A lysine on one helix of the target, RNA polymerase sigma-70 region 4 domain-containing protein from Bacillales, stood where a hydrophobic strip gave way to polar surface. The starting design, a 66-residue minibinder, laid two helices across this site.

Target sequence: MNAKEYLSQAFSLDQLINCKLEQVAVLRNHALKVTSVIQSDPVQGSKQRSPMENTLVKLMNLEQEIDADIDRLVALKQELKEFVAEIENPSHKLVLELRYLGGSTWEEVAALMGYDLRWIYRLHSKALKEANQLLERK

Starting binder: NAKKIAEREHTKTENELIDAYIEAKKQVKSEEDKYKIRKELKEAIISDREKFMAILDKLEKEEKKQ

Predicted structure:
């Protein structure tokens, strides 16, 4: 795995967690609708409760996944922060911190560092070369 | 522009929560307190993300009205 892929791991996990939280919101809203229907239904044995049980099981499983994914995200962000801290060149370190740890767009990185965008892309390329050398030692 | 600001504030807030947790974890000795601060972090991260997603949804609805 190269340094760009390594540093980008948090982006993918971040999106996964948000996707699952959206699914939780949808399922919670569905559970509210099912609860309203069950309150008005005559008792028909366990069959009338299967849709509610299915929704609640899905919610529980998804919440457990989100819990585990957040643990993974916290560990990954700390690992990446420690990795970037080992970068020796201060400008390389700052570009990587702003982009991969701080979530800044390239335009925001350029504005913060006071360089034009072409210069930032070159600096990023050099920062990735140093990061690759660091990654190969591990 | 408003989406960009919200994204930046969310990332900053979450990173601050994680950093505070890492520092607190170094000083906590009991397993009960370690479990408590970890649980508090996860609840705070979920709460912050839900707030962020609500802000984005509101901004998207405002764009559709225009």
């Amino acid at each position: 795995m190269n340094a760009k892929e390594y540093l980008s791991q948090a982006f993918s996990l971040d999106q996964l967690i948000n996707c699952k939280l959206e699914q939780v919101a949808v399922l919670r809203n569905h559970a509210l609708k099912v609860t309203s229907v069950i309150q008005s239904d005559p008792v028909q044995g366990s069959k009338q409760r299967s849709p509610m049980e299915n929704t609640l099981v899905k919610l529980m499983n998804l919440e457990q996944e989100i819990d585990a994914d957040i643990d993974r995200l916290v560990a990954l962000k700390q690992e990446l922060k420690e990795f970037v801290a080992e970068i020796e060149n201060p400008s390389h370190k700052l570009v990587l911190e702003l982009r991969y740890l701080g979530g800044s767009t390239w335009e925001e990185v350029a504005a913060l560092m006071g360089y034009d965008l072409r210069w930032i892309y070159r600096l990023h390329s050099k920062a990735l070369k140093e990061a690759n050398q660091l990654l190969e030692r591990k | 522009n408003a989406k960009k600001i919200a994204e930046r504030e969310h990332t900053k807030t979450e990173n601050e929560l994680i950093d505070a947790y890492i520092e607190a974890k170094k000083q906590v000795k009991s397993e009960e307190d370690k479990y408590k601060i970890r649980k508090e972090l996860k609840e705070a991260i979920i709460s912050d993300r839900e707030k962020f997603m609500a802000i984005l949804d509101k901004l998207e609805k405002e764009e559709k009205k225009q």

Every verdict on binding here came from computed assessments of predicted structures, with nothing measured.

That lysine, the target's Lys77, met Glu14 and Asn15 on the binder's first helix, while binder Ile18 and Tyr21 covered target Val74. The second helix ran across the target's Ile70 toward its Asn18 and Leu21. Each round modified the best design so far, the parent sequence.

Round one tried I18T/K42Y/I46T, which was expected to hurt badly. Binder Ile18 had rested on target Val74, Ile46 on target Ile66 and Ile70, and Lys42 had paired with target Asp67 and Asp71. No reliable binding arrangement emerged, plausibly because hydrophobic bulk and a complementary charge went together.

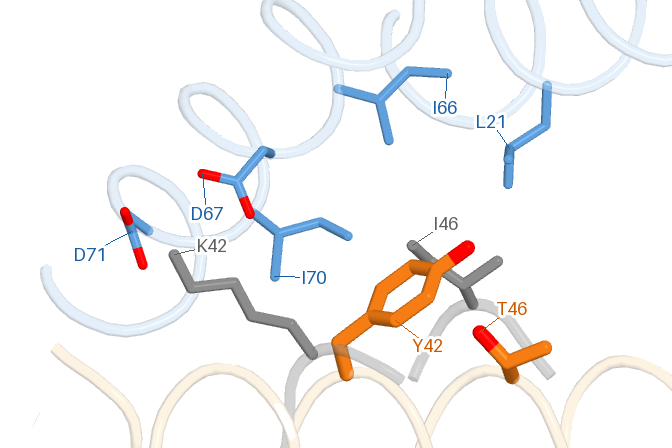
K42Y/I46T overlaid on the parent pose near target Ile66, Asp67, Ile70 and Asp71, with old side chains gray, new ones orange and target residues blue. Throughout, dashed lines are the polar contacts of just the one model drawn; some don't hold up in repeat predictions, and the text doesn't count them.

N15F/I46M/M53F came next and was also expected to hurt greatly. Binder Asn15 had hydrogen-bonded to the target's Lys77 and Leu101 backbone, which phenylalanine cannot do. The ring settled against target Ala10, Phe11, Asp14 and Gly103, the binder shifted, and its Glu14 lost the salt bridge to Lys77.

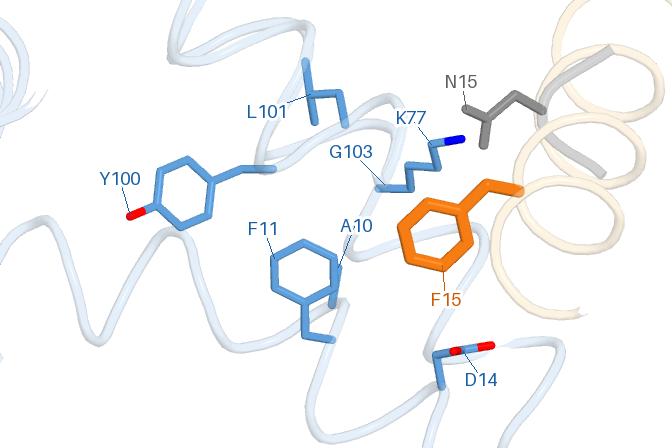
N15F among target Phe11, Asp14, Lys77 and Leu101.

In round three, R8F/E14D/I46L was expected to hurt severely. Phenylalanine removed the charge that paired with target Glu108, aspartate shortened the reach toward target Lys77, and leucine reshaped a hydrophobic contact. Any of these might explain why the binder could not be placed with confidence.

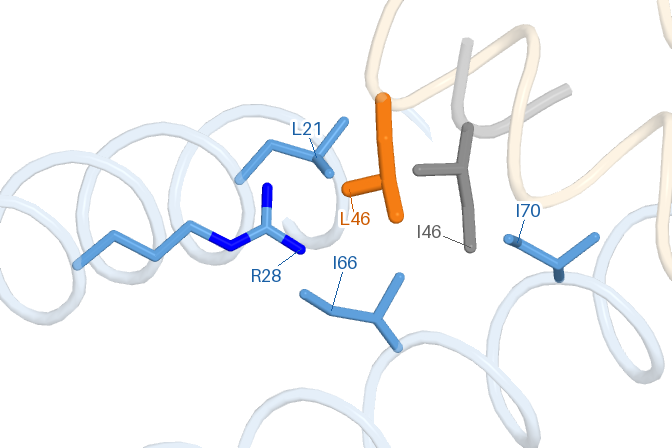
I46L beside target Leu21, Arg28, Ile66 and Ile70.

The pair R38K/R49S was expected to hurt considerably. Binder Arg38 had bridged to target Asp71, while Arg49 had engaged target Asp14, Ile17, Asn18 and Leu21. The binder now sat differently, and neither replacement held a stable contact.

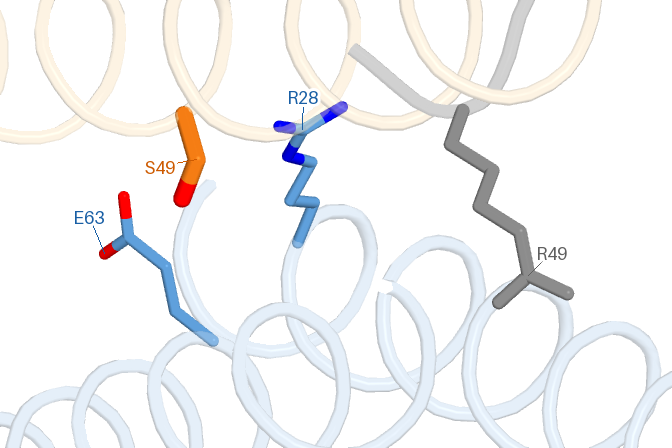
R49S near target Arg28 and Glu63, with the old binder superposed on the new pose.

Round five, I22V/E31K, was expected to make little difference. The smaller valine still lay against target Gln78, and binder position 31 had no lasting contact with either charge. The starting design remained the parent sequence.

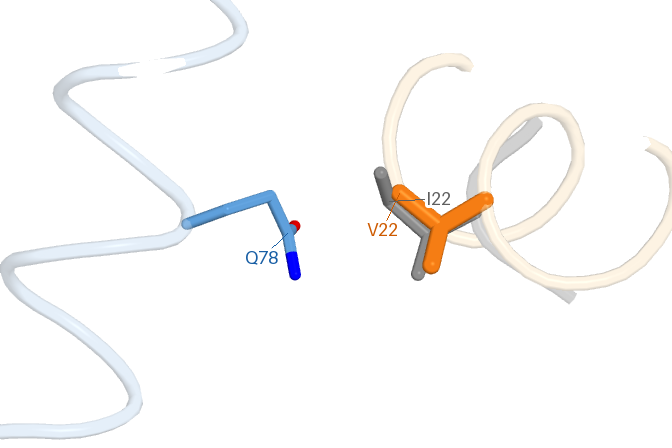
I22V next to target Gln78.

T11Q/E14W/R49L was expected to hurt sharply. Binder Thr11 had touched target Gly102, and the other substitutions removed charges that had paired with target Lys77 and Asp14. No convincing complex formed in the model.

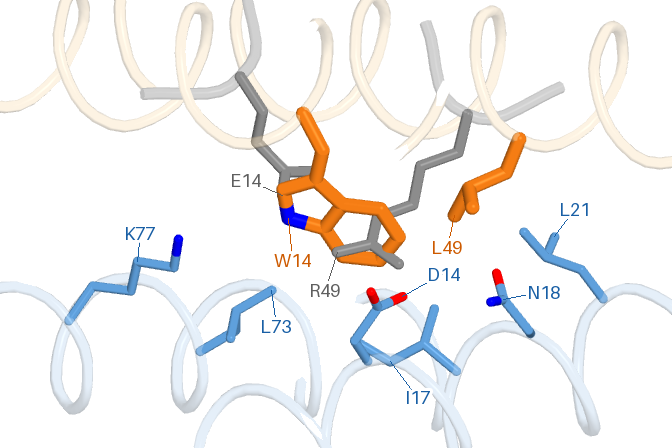
E14W/R49L with target Asp14, Asn18, Leu21 and Lys77.

For N15L/I45W/I46K, the expectation was that it would hurt a great deal. Leucine could not supply the hydrogen bonds of binder Asn15, and the isoleucines over target Ile70 became a bulky ring and a charge. Either kind of mismatch could have left the placement uncertain.

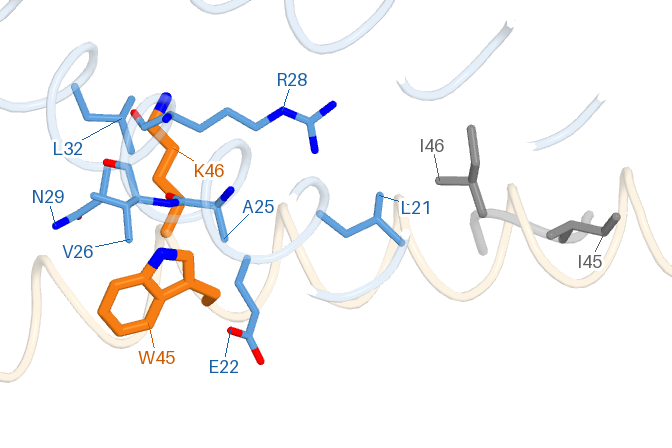
I45W/I46K overlaid on the parent pose, with target Leu21, Ala25, Arg28 and Leu32.

Round eight brought H10Y/K42H/M53L, which was expected to help. Where binder His10 had made no regular contact, tyrosine hydrogen-bonded to target Asn18. Binder His42 replaced salt bridges to target Asp67 and Asp71 with hydrogen bonds, and Leu53 added target Glu22 to its packing against Asn18 and Leu21. Although binder Thr11 eased off target Gly102, the added contacts may have more than compensated. All three substitutions entered the parent sequence.

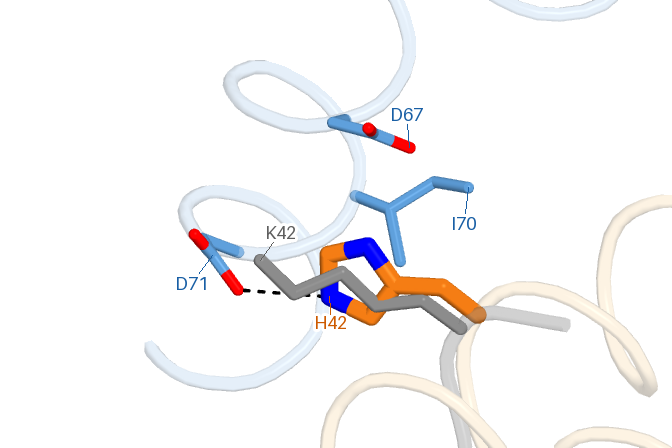
K42H facing target Asp67, Ile70 and Asp71.

On that background, E14W/N15Q/H42N was expected to hurt badly. It altered both binder residues bonded to target Lys77 and removed the ring lying against target Asp67 and Ile70. No dependable pose remained, perhaps because these polar contacts needed a particular reach and geometry.

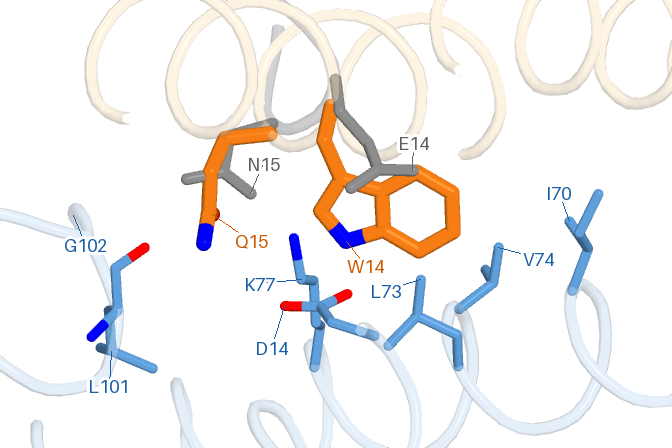
E14W/N15Q overlaid on the parent pose, near target Asp14, Lys77 and Leu101.

I22L/I45N, in round ten, was expected to hurt just as seriously in kind, with a large loss. Leucine changed the branching beside target Gln78, and asparagine put an amide where isoleucine had covered target Ile70. The latter seemed the likelier reason that no clear pose emerged, but it was not tested alone.

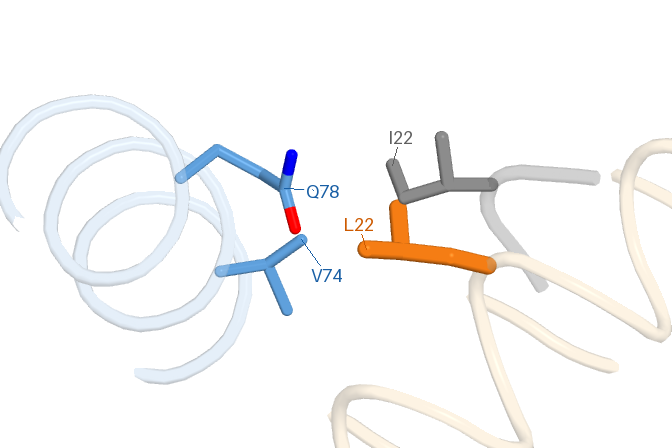
I22L overlaid on the parent pose, beside target Val74 and Gln78.

Next was R8E/I18M, expected to hurt heavily. The charge reversal would have set an acid opposite target Glu108, while flexible methionine replaced a branched side chain on target Val74. Repulsion or looser packing may have kept the binder from settling.

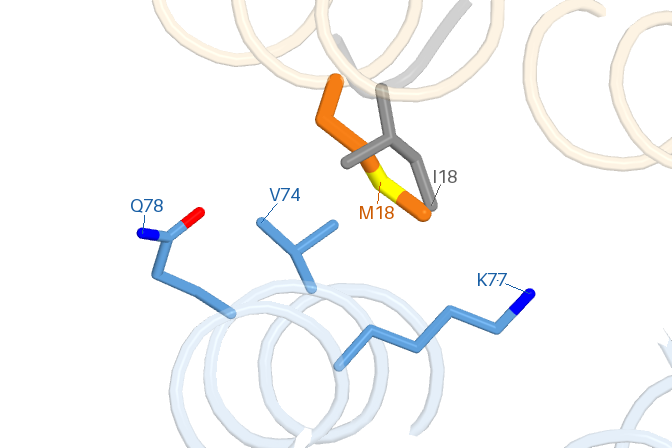
I18M with target Val74, Lys77 and Gln78.

Round twelve's E14L/I22M/F52N was expected to hurt, though less drastically. Binder Leu14 lay against target Leu73 and Lys77 without the salt bridge, Met22 kept target Gln78, and Asn52 lost a glancing contact with target Asn18. Packing may have been a poor exchange for a polar partner at Lys77.

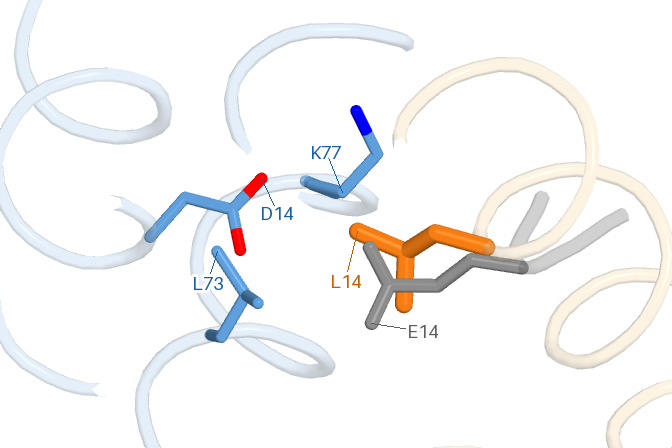
E14L among target Asp14, Leu73 and Lys77.

H42K/D48L/D57K was expected neither to help nor to hurt, and was not retained. Binder Lys42 restored the salt bridges to target Asp67 and Asp71, while positions 48 and 57 made no consistent contact. This acidic patch apparently accepted either lysine or histidine.

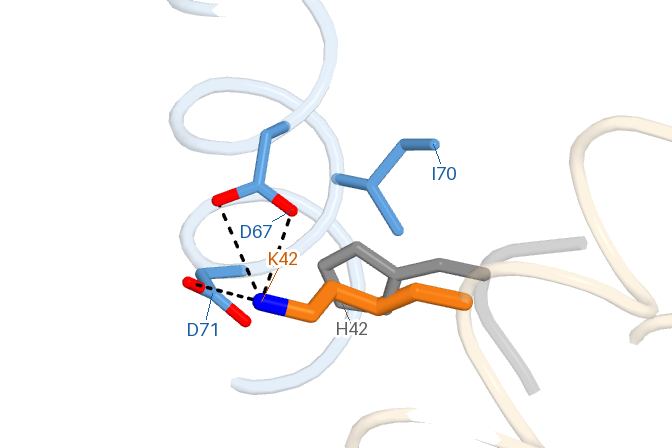
H42K facing target Asp67, Ile70 and Asp71.

With Y10F/L53I, little change was expected, and the parent sequence stood. Removing the hydroxyl cost the hydrogen bond to target Asn18, and binder Ile53 kept target Asn18 and Leu21 but not Glu22. Neither lost contact seemed essential in this setting.

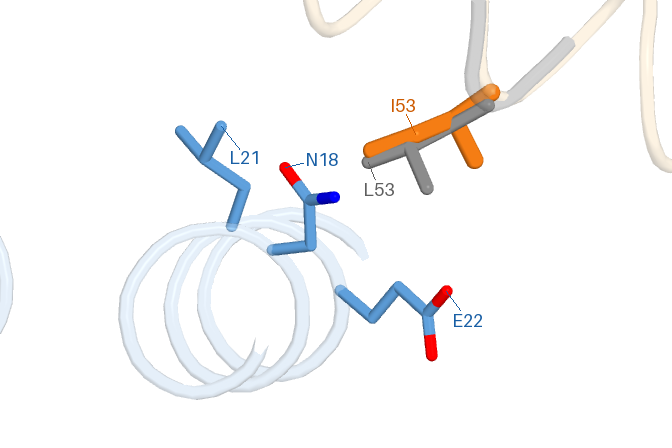
L53I beside target Asn18, Leu21 and Glu22.

Round fifteen tried R49S/F52Y, which was expected to help. Binder Ser49 kept only the hydrogen bond to target Asn18, a residue that Tyr52 merely grazed. The binder's Tyr10 now leaned on target Asp14 and its Glu14 on target Leu73, while its Glu50 lost the salt bridge to target Arg28. A smaller side chain may have let the first helix settle closer, although the contacts did not fully explain the gain. Both substitutions joined the parent sequence. R49S had fared poorly alongside R38K, so its surroundings probably mattered.

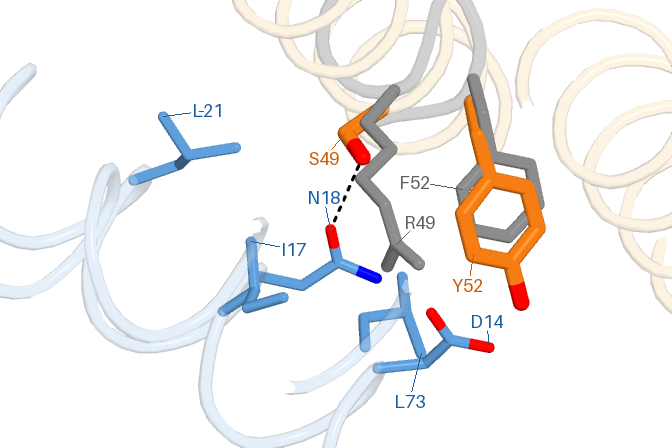
R49S/F52Y with target Asp14, Ile17, Asn18 and Leu21.

R8K/E50L was then expected to hurt severely. Binder Arg8 had both lain against and paired with target Glu108, whereas Glu50 only brushed target Leu21 and Arg28. Lysine kept the charge but lacked arginine's broad guanidinium group, one possible reason that no trustworthy pose was found.

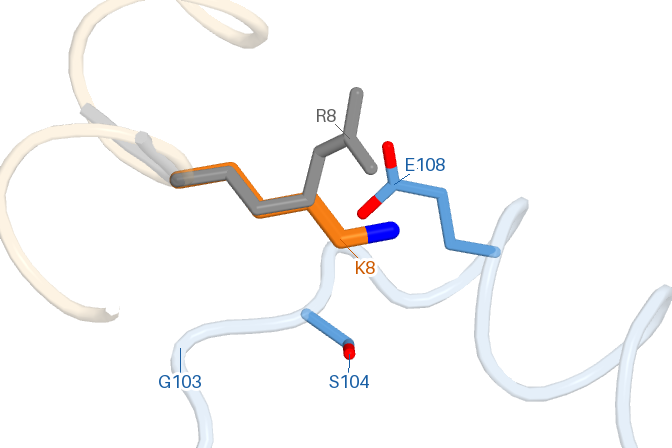
R8K overlaid on the parent pose, near target Gly103, Ser104 and Glu108.

In round seventeen, Y10F/I22T was expected to hurt greatly. Binder Tyr10 had been hydrogen-bonding to target Asp14 and Asn18. Now the binder lay differently, with Phe10 on target Leu56 and Thr22 off target Gln78. The hydroxyl may have mattered more once binder Arg49 was gone, or threonine may have been too polar where valine had served.

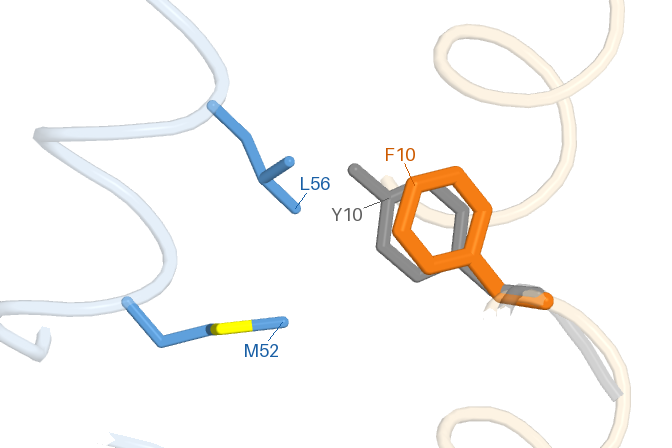
Y10F near target Met52 and Leu56, with the old binder superposed on the new pose.

I5L/T11I/E14Q was expected to leave binding about level, and was not carried forward. Binder Leu5 had no regular partner, Ile11 rested on target Gly102, and Gln14 hydrogen-bonded to target Asp14 and Lys77. Relief of the repulsion from Asp14 may have offset the lost salt bridge.

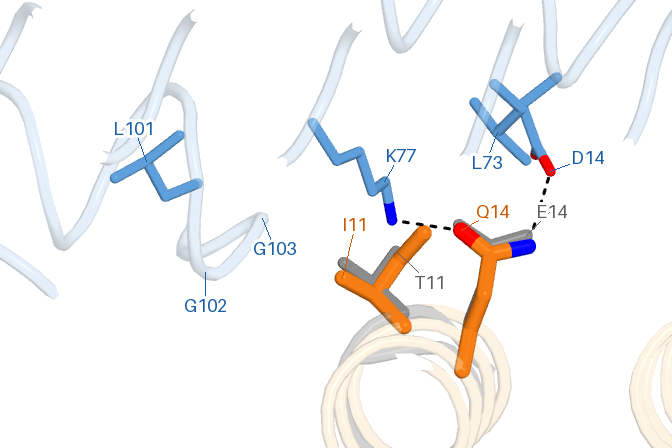
T11I/E14Q with target Asp14, Lys77 and Gly102.

The substitutions E14R/Y21Q were expected to hurt a great deal. Arginine would have brought positive charge beside target Lys77, and glutamine removed the aromatic cover from target Val74. The model gave no credible placement.

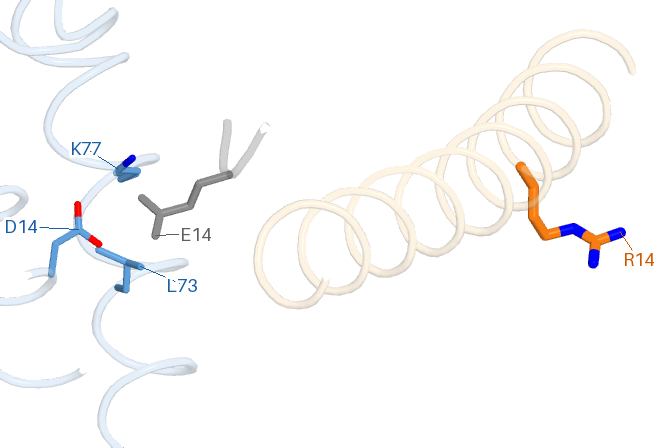
E14R overlaid on the parent pose, among target Asp14, Leu73 and Lys77.

The best design overall was the one from round fifteen, which carried H10Y/K42H/R49S/F52Y/M53L. It had a confidently modelled interface and was predicted to bind better than the start.

Final binder: NAKKIAEREYTKTENELIDAYIEAKKQVKSEEDKYKIRKELHEAIISDSEKYLAILDKLEKEEKKQ

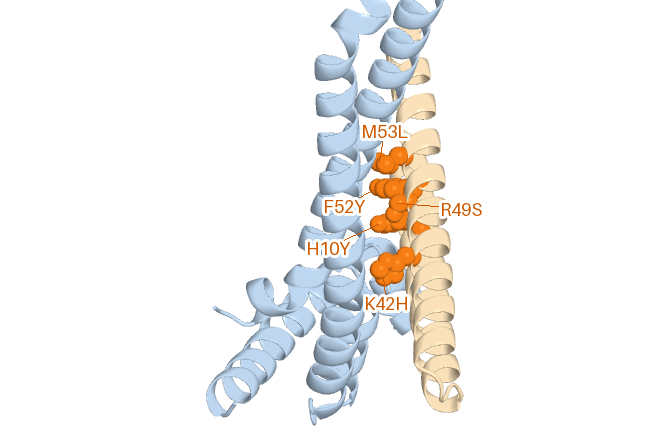
The final complex, with the target pale blue, the binder pale orange and side chains that differ from the start as orange spheres.

The predictions favored a hydrophobic center, with binder Ile18 and Tyr21 on target Val74, Ile45 and Ile46 on target Ile70, and isoleucine or valine at position 22 against target Gln78. Around it they favored matched polar partners: binder Arg8 for target Glu108, Asn15 and either Glu14 or Gln14 for target Lys77, Arg38 for target Asp71, and His42 or Lys42 for target Asp67 and Asp71. Near target Asp14 and Asn18, the preferred binder combination was Tyr10, a small Ser49, Tyr52 and Leu53.

Because substitutions always came in groups, individual blame remained an inference. Still, the predictions argued against making the hydrophobic center polar, replacing binder Arg8 or Asn15, and placing a hydrophobic or positive side chain at binder position 14, opposite the target's Lys77.